# Designing a nanobody against a YchJ family protein

The target is a YchJ family protein from Thalassolituus, possibly a single domain of it.

Target sequence: MARLESSCDSGPCLCPCDSGVAYSECCERYHSGTPAPTPEALMRSRYSAFAMEKSDYLLATWHRDYRPQSLELAADTRWTALSILSTEQGDAVGRVHFVATFCEAGEWLQLEEKSRFEKDGQRWYYLAGEADFRPFSPGRNDPCPCGSDKKWKKCCGR

Starting nanobody, numbered sequentially along the chain: QVQLVESGGGLVQAGGSLRLSCAASGFPFRLYDMHWYRQAPGKEREWVAAIESILGEIHYADSVKGRFTISRDNAKNTVYLQMNSLKPEDTAVYYCNVERPSLYGEPEEYWGQGTQVTVSA

In silico complex, binder last:
């Protein structure tokens, strides 16, 4: 039985985590069950899961003691960029500091988060993060945050 | 300035329901986590529920799981607490709360004035 897939017909489907690699070569294996080998790999896979609305993956990779009762992802939030500022990894604890760019309700914003991770058995889990949300106001001639190759004034800032 | 205004409290019989509202202003509501707390007479204030906007986490205290539902409406800058199967021990002043975290400074915390919920036997 053949299915029509609505996706990246004109090229490889890049991973939402902004690694520059196809999803099938990046976060797909983690979403399919392979343990992420590092806090950064887990964080990137969770960012991809947020962008793809994979709530079950997010809950499954949450440390049991920190896991929310439920997760309601906003359908109109569009995540467009991820920048890893630093990572730390010990034997059983890890930290990732990142900035993510997104659009919500027609407004561009950044999330800056210092996330904590813990290894339990052979798997890394997300605990919690200290987060800060701020408006993102590009200059007129800056690259548009939507990921086009256009200047802000010629794209989402028109 | 941050303002949080609760409403919807009142007197209800055990087993009944109420819906609380908290209207928010003075901050970018859709970006911040919102909480409900309650304080019964002679007791310390206790946390009840939390809802994140962007990241979407929803948490409940064990004493209210399955009975209370927190929700938000970003278009109205309002957070809600639907309280079902109410018990006399739910009698309290209910407070809306926001914490303004800062990666580079001290977090700030803001409270509403509260709304009274009284559950009769």

All structures here are computed, and the effects of edits are predicted from their interfaces rather than measured.

## Variant 1: E99->L, P101->E

In the nanobody's CDR3, E99 has no lasting target contact, while P101 grazes target A131 and D132. Predicted binding is essentially unchanged, so the starting design remains the reference, the best design so far. L99 also stays clear of the target and E101 only brushes D132, so little is apparently gained or lost.

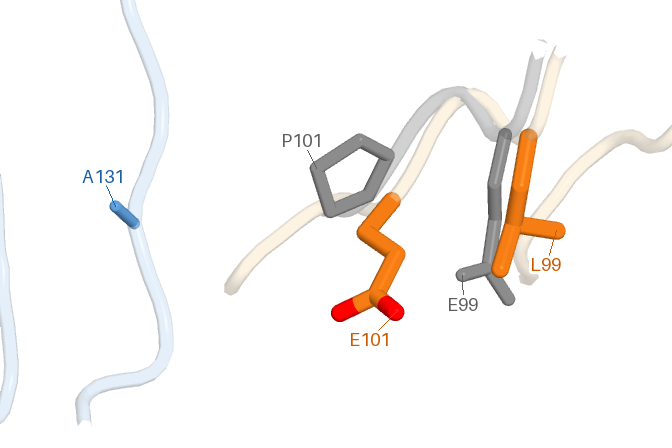
P101->E and E99->L with target A131; close-ups show old side chains in gray, new ones in orange and target residues in blue. Throughout, dashed lines are the polar contacts of just the one model drawn; the discussion ignores those that don't recur across predictions.

## Variant 2: G105->D

G105, also in CDR3, makes no persistent contact with the target. The edit is predicted to stabilize the complex and enters the reference. D105 makes no such contact either, so contacts do not explain the gain. Replacing flexible glycine may restrain the loop.

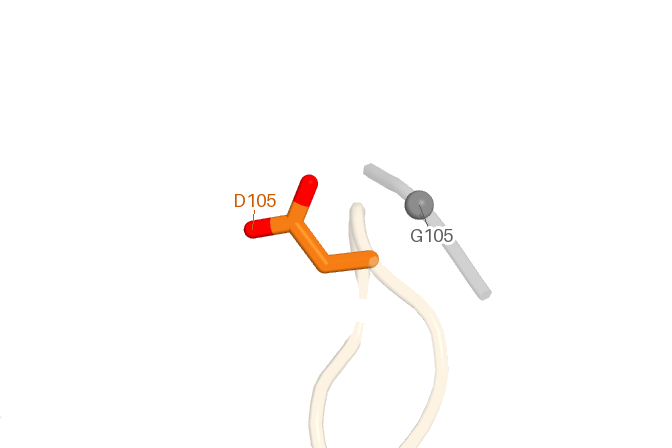
G105->D, with no target residue near enough to draw.

## Variant 3: S102->N

S102 of CDR3 lightly touches target A131 and D132. Predicted affinity decreases, and the edit is dropped. N102 only skims D132. Binder I54 gains contact with target E104, but binder E57 loses target L71, and binder L103 loses its backbone hydrogen bond to D132. These indirect losses may be the cost in this background.

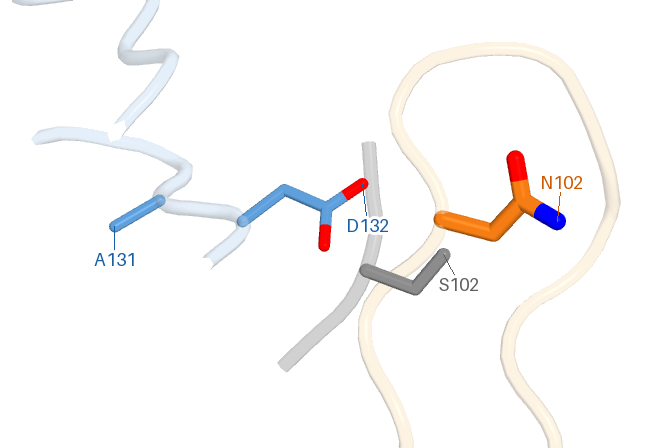
S102->N with target A131 and D132.

## Variant 4: L31->E, S53->D, I54->L, Y104->K

In CDR1, L31 grazes target L109 and F133. In CDR2, S53 grazes F133, and I54 rests against target F102 and F133. Y104 of CDR3 lies against target E112 and hydrogen-bonds to it.

The calculation strongly disfavors this variant, and the reference stands. No reliable binding arrangement emerges. Placing carboxylates beside hydrophobic target residues may be costly, but no edit can be singled out.

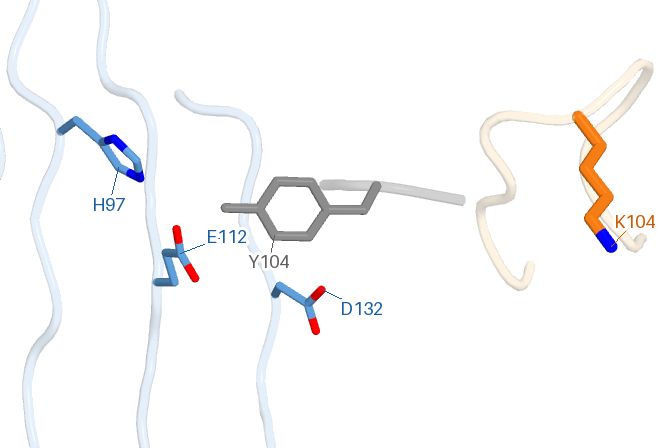
Y104->K, overlaid on the earlier design's pose, with target H97, E112 and D132.

## Variant 5: R30->H, E57->L, R100->Q, L103->F

R30 of CDR1 forms a salt bridge with target E107, and E57 of CDR2 lies against target W62, P68 and L71. In CDR3, R100 hydrogen-bonds to the backbone of target F133. L103 contacts target E112, K114, E130 and D132, with a backbone hydrogen bond to the last.

Predicted binding is greatly reduced, and the edits are discarded. The nanobody cannot be placed with confidence, perhaps because all its binding loops are disturbed at once.

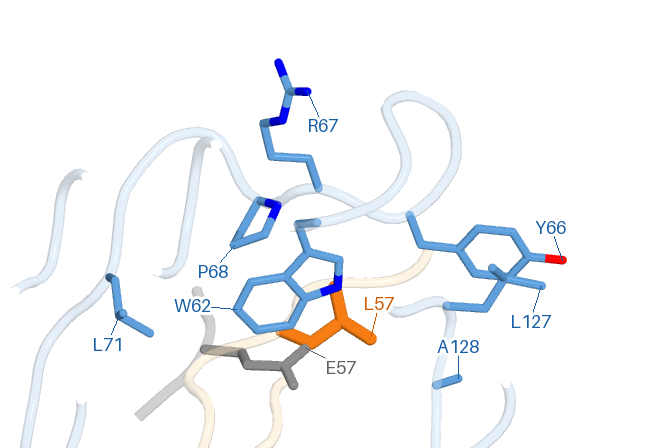
E57->L with target residues including W62, P68 and L71.

## Variant 6: L55->W, L103->G

L55 of CDR2 nestles among target F50, W79, L111 and F133, while L103 covers the patch around target E112 and D132. The pair is predicted to destabilize the complex severely and is not kept. The docking becomes uncertain. Tryptophan may overfill the hydrophobic site, and glycine removes the other leucine's side chain altogether; either could be responsible.

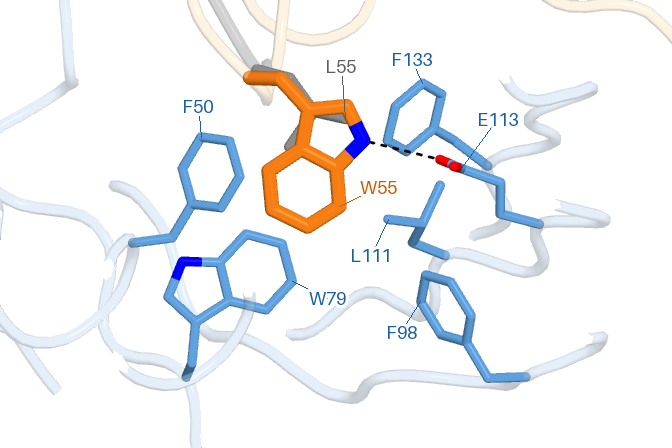
L55->W with target residues including F50, W79, L111 and F133.

## Variant 7: L31->F, I54->F, G56->S, E57->Q

L31 skims target L109 and F133, and I54 meets target F102 and F133. G56 shares a main-chain hydrogen bond with target E72, and E57 contacts target W62, P68 and L71.

Predicted affinity falls sharply, leaving the reference in place. There is no dependable pose to inspect, though the larger side chains may crowd a closely fitted CDR2.

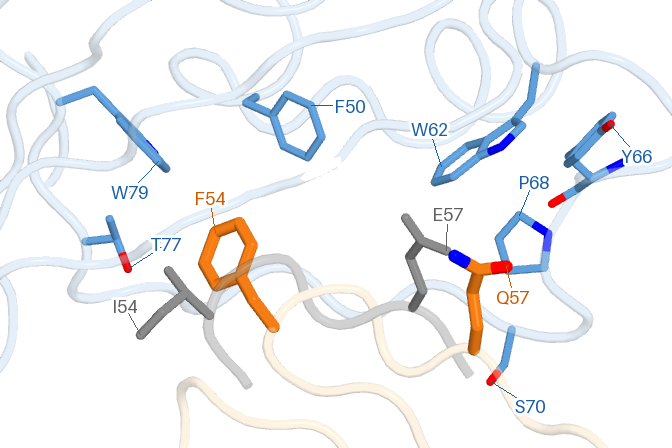
I54->F and E57->Q with target residues including F50, W62, P68 and W79.

## Variant 8: R30->S, L55->V, G56->L, L103->V

R30 pairs with target E107 and G56 with the backbone of target E72. L55 occupies the site around target W79, and L103 lies by target E112 and D132.

This combination is heavily disfavored by the calculation and set aside. Its binding mode is unresolved. The shorter valines may leave gaps, and leucine may not fit where glycine was.

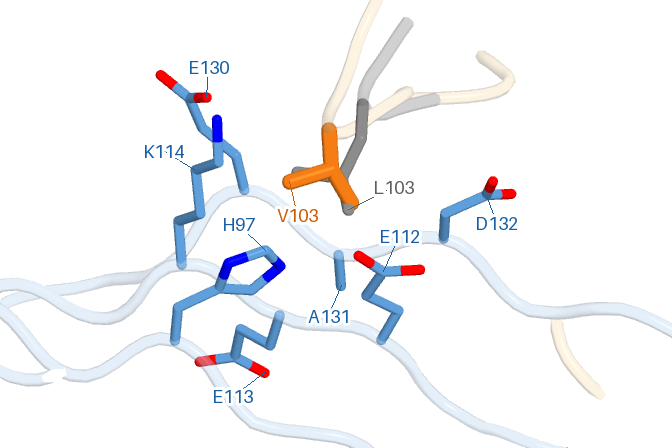
L103->V with target residues including E112, K114, E130 and D132.

## Variant 9: M34->H, E52->I, P101->E, S102->N

M34 of CDR1 and E52 of CDR2 have no sustained target contact. P101 and S102 both graze target A131 and D132. Predicted binding is improved, and all four edits enter the reference.

H34 and I52 stay off the target, and N102 brushes D132. E101 now lies against target E130 and hydrogen-bonds to the backbone of A131. Binder S53 settles against target F133, while binder L55 loses target L111.

The new hydrogen bond may help, but P101->E was part of a neutral variant, and S102->N alone was disfavored. The gain therefore seems to depend on context or on the other edits.

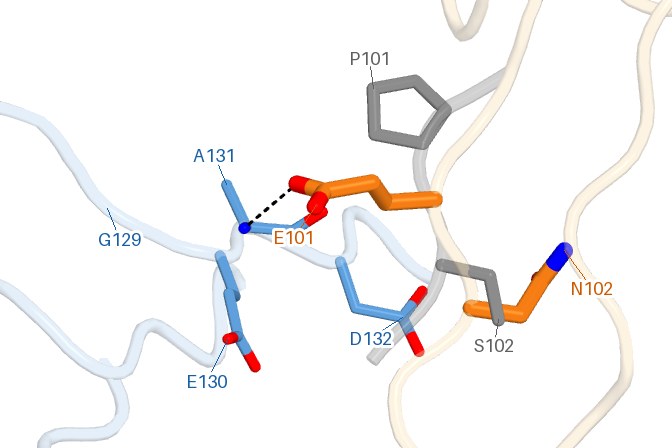
P101->E and S102->N with target G129, E130, A131 and D132.

## Variant 10: N102->D

N102 has only a glancing contact with target D132. Predicted affinity holds about level, and the reference keeps asparagine. D102 puts a negative charge near D132, but binder R100 gains a salt bridge to that residue, and binder E101 gains contact with target A131. Repulsion and attraction may roughly cancel.

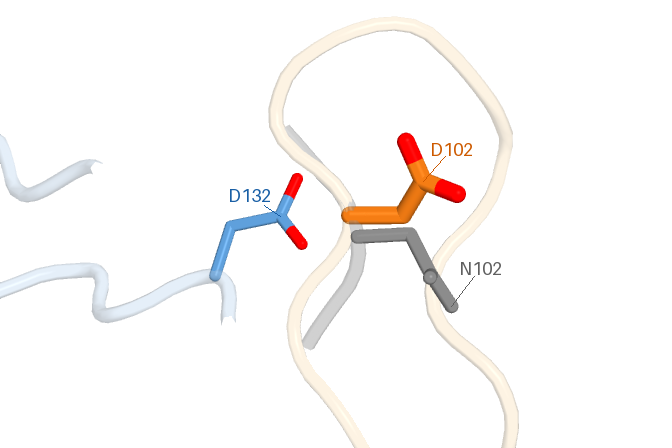
N102->D with target D132.

## Variant 11: S53->E, L103->F

S53 rests against target F133, and L103 contacts target E112, K114, E130 and D132. The calculation shows no clear preference, so neither edit is kept.

F103 preserves leucine's contacts and backbone hydrogen bond, suggesting there is room for a ring. E53 sits near the like-charged target E104. Binder R30 loses its salt bridge to E104 and binder L55 loses target F50, while binder E101 gains target A131.

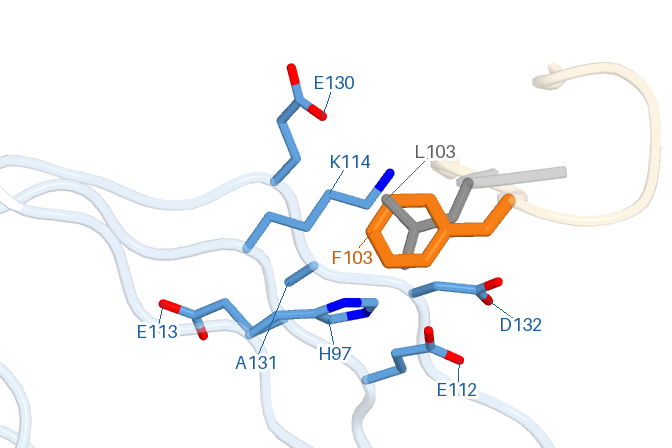
L103->F with target residues including E112, K114, E130 and D132.

## Variant 12: L103->M

L103 spans the same patch and hydrogen-bonds through its backbone to target D132. With methionine, predicted binding is about the same, and the reference retains leucine. M103 trades target E130 for E113 and keeps the hydrogen bond. This site seems to accept several large nonpolar side chains, which can lie along the hydrocarbon portions of charged residues.

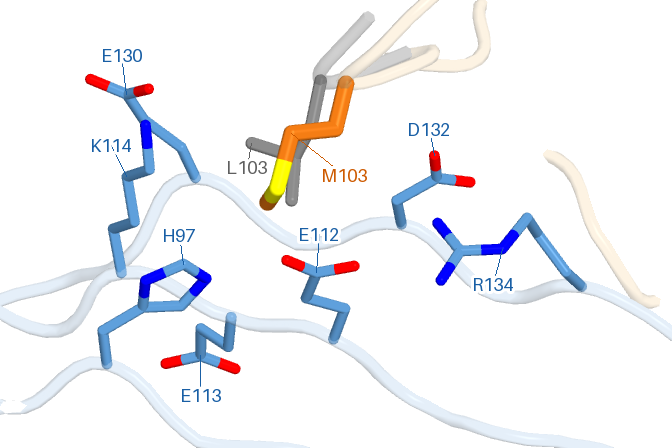
L103->M with target residues including E112, E113, K114 and D132.

## Variant 13: R30->L

In the current reference, R30 forms a salt bridge with target E104. The edit has little effect on predicted affinity and is not adopted. L30 leans against E104 instead. Binder L31 shifts from target P135 to F133, and binder I58 loses contact with target E72. The salt bridge appears replaceable, as is common where water competes for the charges.

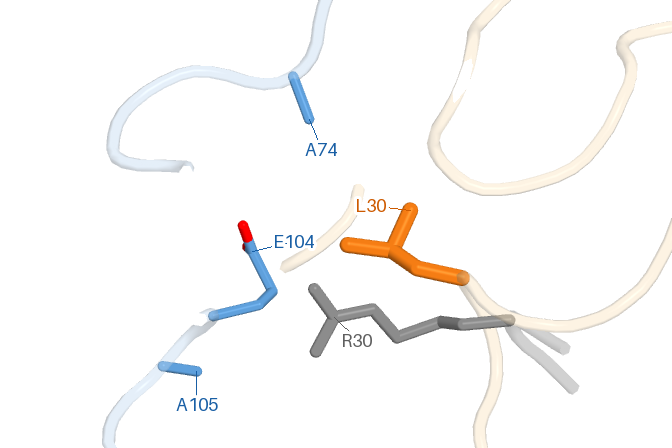
R30->L with target A74, E104 and A105.

## Variant 14: L31->M, I54->D, I58->F, R100->P

L31 contacts target P135, and I54 contacts target F102 and E104. I58 of CDR2 forms main-chain hydrogen bonds with target Q69 and S70 and touches E72. R100 hydrogen-bonds to the backbone of target F133.

A large loss of stability is predicted for the complex, and the reference is retained. No trustworthy pose is found. Aspartate is a poor chemical match for F102 and E104, and proline could distort CDR3, but their effects cannot be separated.

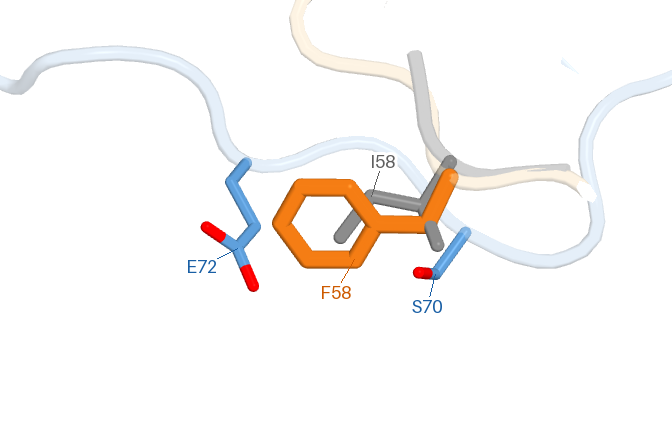
I58->F, overlaid on the earlier design's pose, with target S70 and E72.

## Variant 15: G56->S, Y104->W

G56 bonds to the backbone of target E72, while Y104 lies against target E112 and hydrogen-bonds to it. Predicted binding is reduced, so both edits are dropped.

S56 keeps the backbone bond and adds contact with E72, and binder R100 gains a salt bridge to target D132. W104, however, only grazes E112. Losing tyrosine's hydrogen bond is the likelier cost, though serine is not cleared.

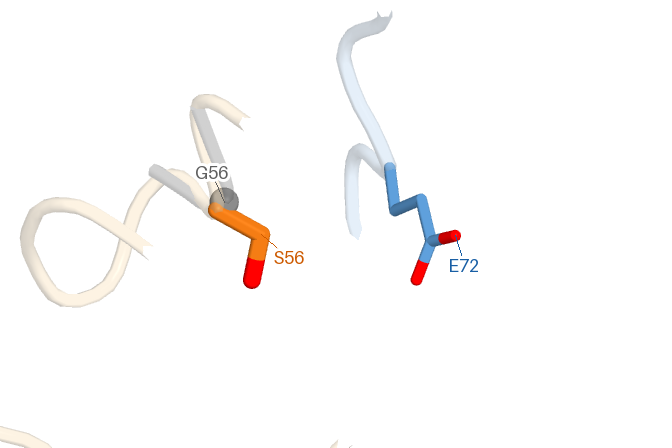
G56->S with target E72.

## Variant 16: E99->Y, R100->K

E99 has no lasting target contact, and R100 hydrogen-bonds to the backbone of target F133. Predicted affinity increases, making this variant the reference.

Y99 stays off the target. K100 keeps the hydrogen bond, lies against F133 and forms a salt bridge with target D132, while binder E101 gains contact with target A131. Lysine's fit is a plausible explanation, although removing negative charge at 99 may also help against these acidic neighbors.

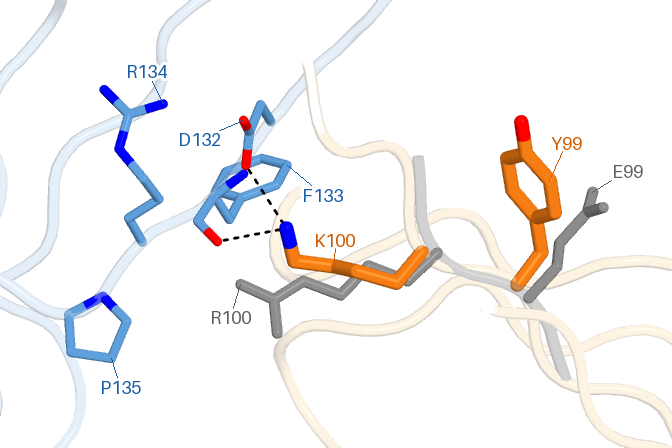
R100->K and E99->Y with target D132, F133, R134 and P135.

## The final design

Variant 16 is the best overall, with a confidently modelled interface and predicted binding far better than at the start. It carries M34->H, E52->I, E99->Y, R100->K, P101->E, S102->N and G105->D.

Final sequence: QVQLVESGGGLVQAGGSLRLSCAASGFPFRLYDHHWYRQAPGKEREWVAAIISILGEIHYADSVKGRFTISRDNAKNTVYLQMNSLKPEDTAVYYCNVYKENLYDEPEEYWGQGTQVTVSA

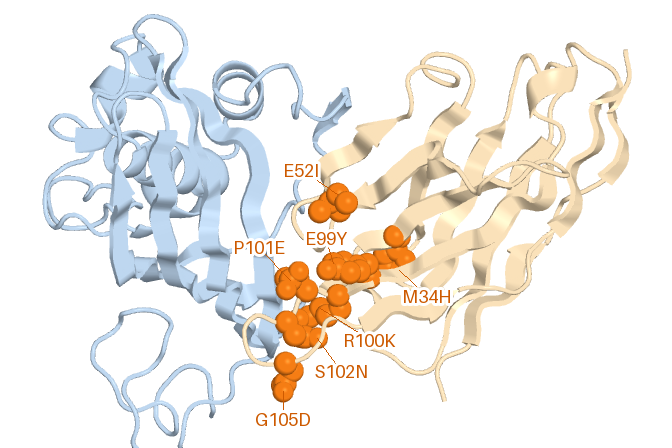
The final complex, with the target in pale blue, the binder in pale orange and side chains that differ from the start as orange spheres.

## What this target wants from a binder

The predictions favor preserving the core of CDR2. Aliphatic I54 and L55 meet target F50, W79, F102 and F133. G56 and I58 pair with the target backbone at Q69, S70 and E72, and E57 lies against target W62, P68 and L71. Every severe predicted loss changed binder position 54, 55 or 57, though always alongside other edits.

In CDR3, the favored design has lysine at 100, reaching target D132 and F133, and glutamate at 101, against target E130 and A131 despite the like charge. Position 103 accepts leucine, methionine or phenylalanine, while tyrosine at 104 supplies a hydrogen bond to target E112. Aspartate is favored over glycine at 105 even without a target contact. In CDR1, position 30 tolerates arginine or leucine.

The calculations argue against remodelling the CDR2 core and, less directly, against shrinking L103 or replacing Y104. They also caution against judging an edit out of context: S102->N is disfavored alone, yet belongs to the best design.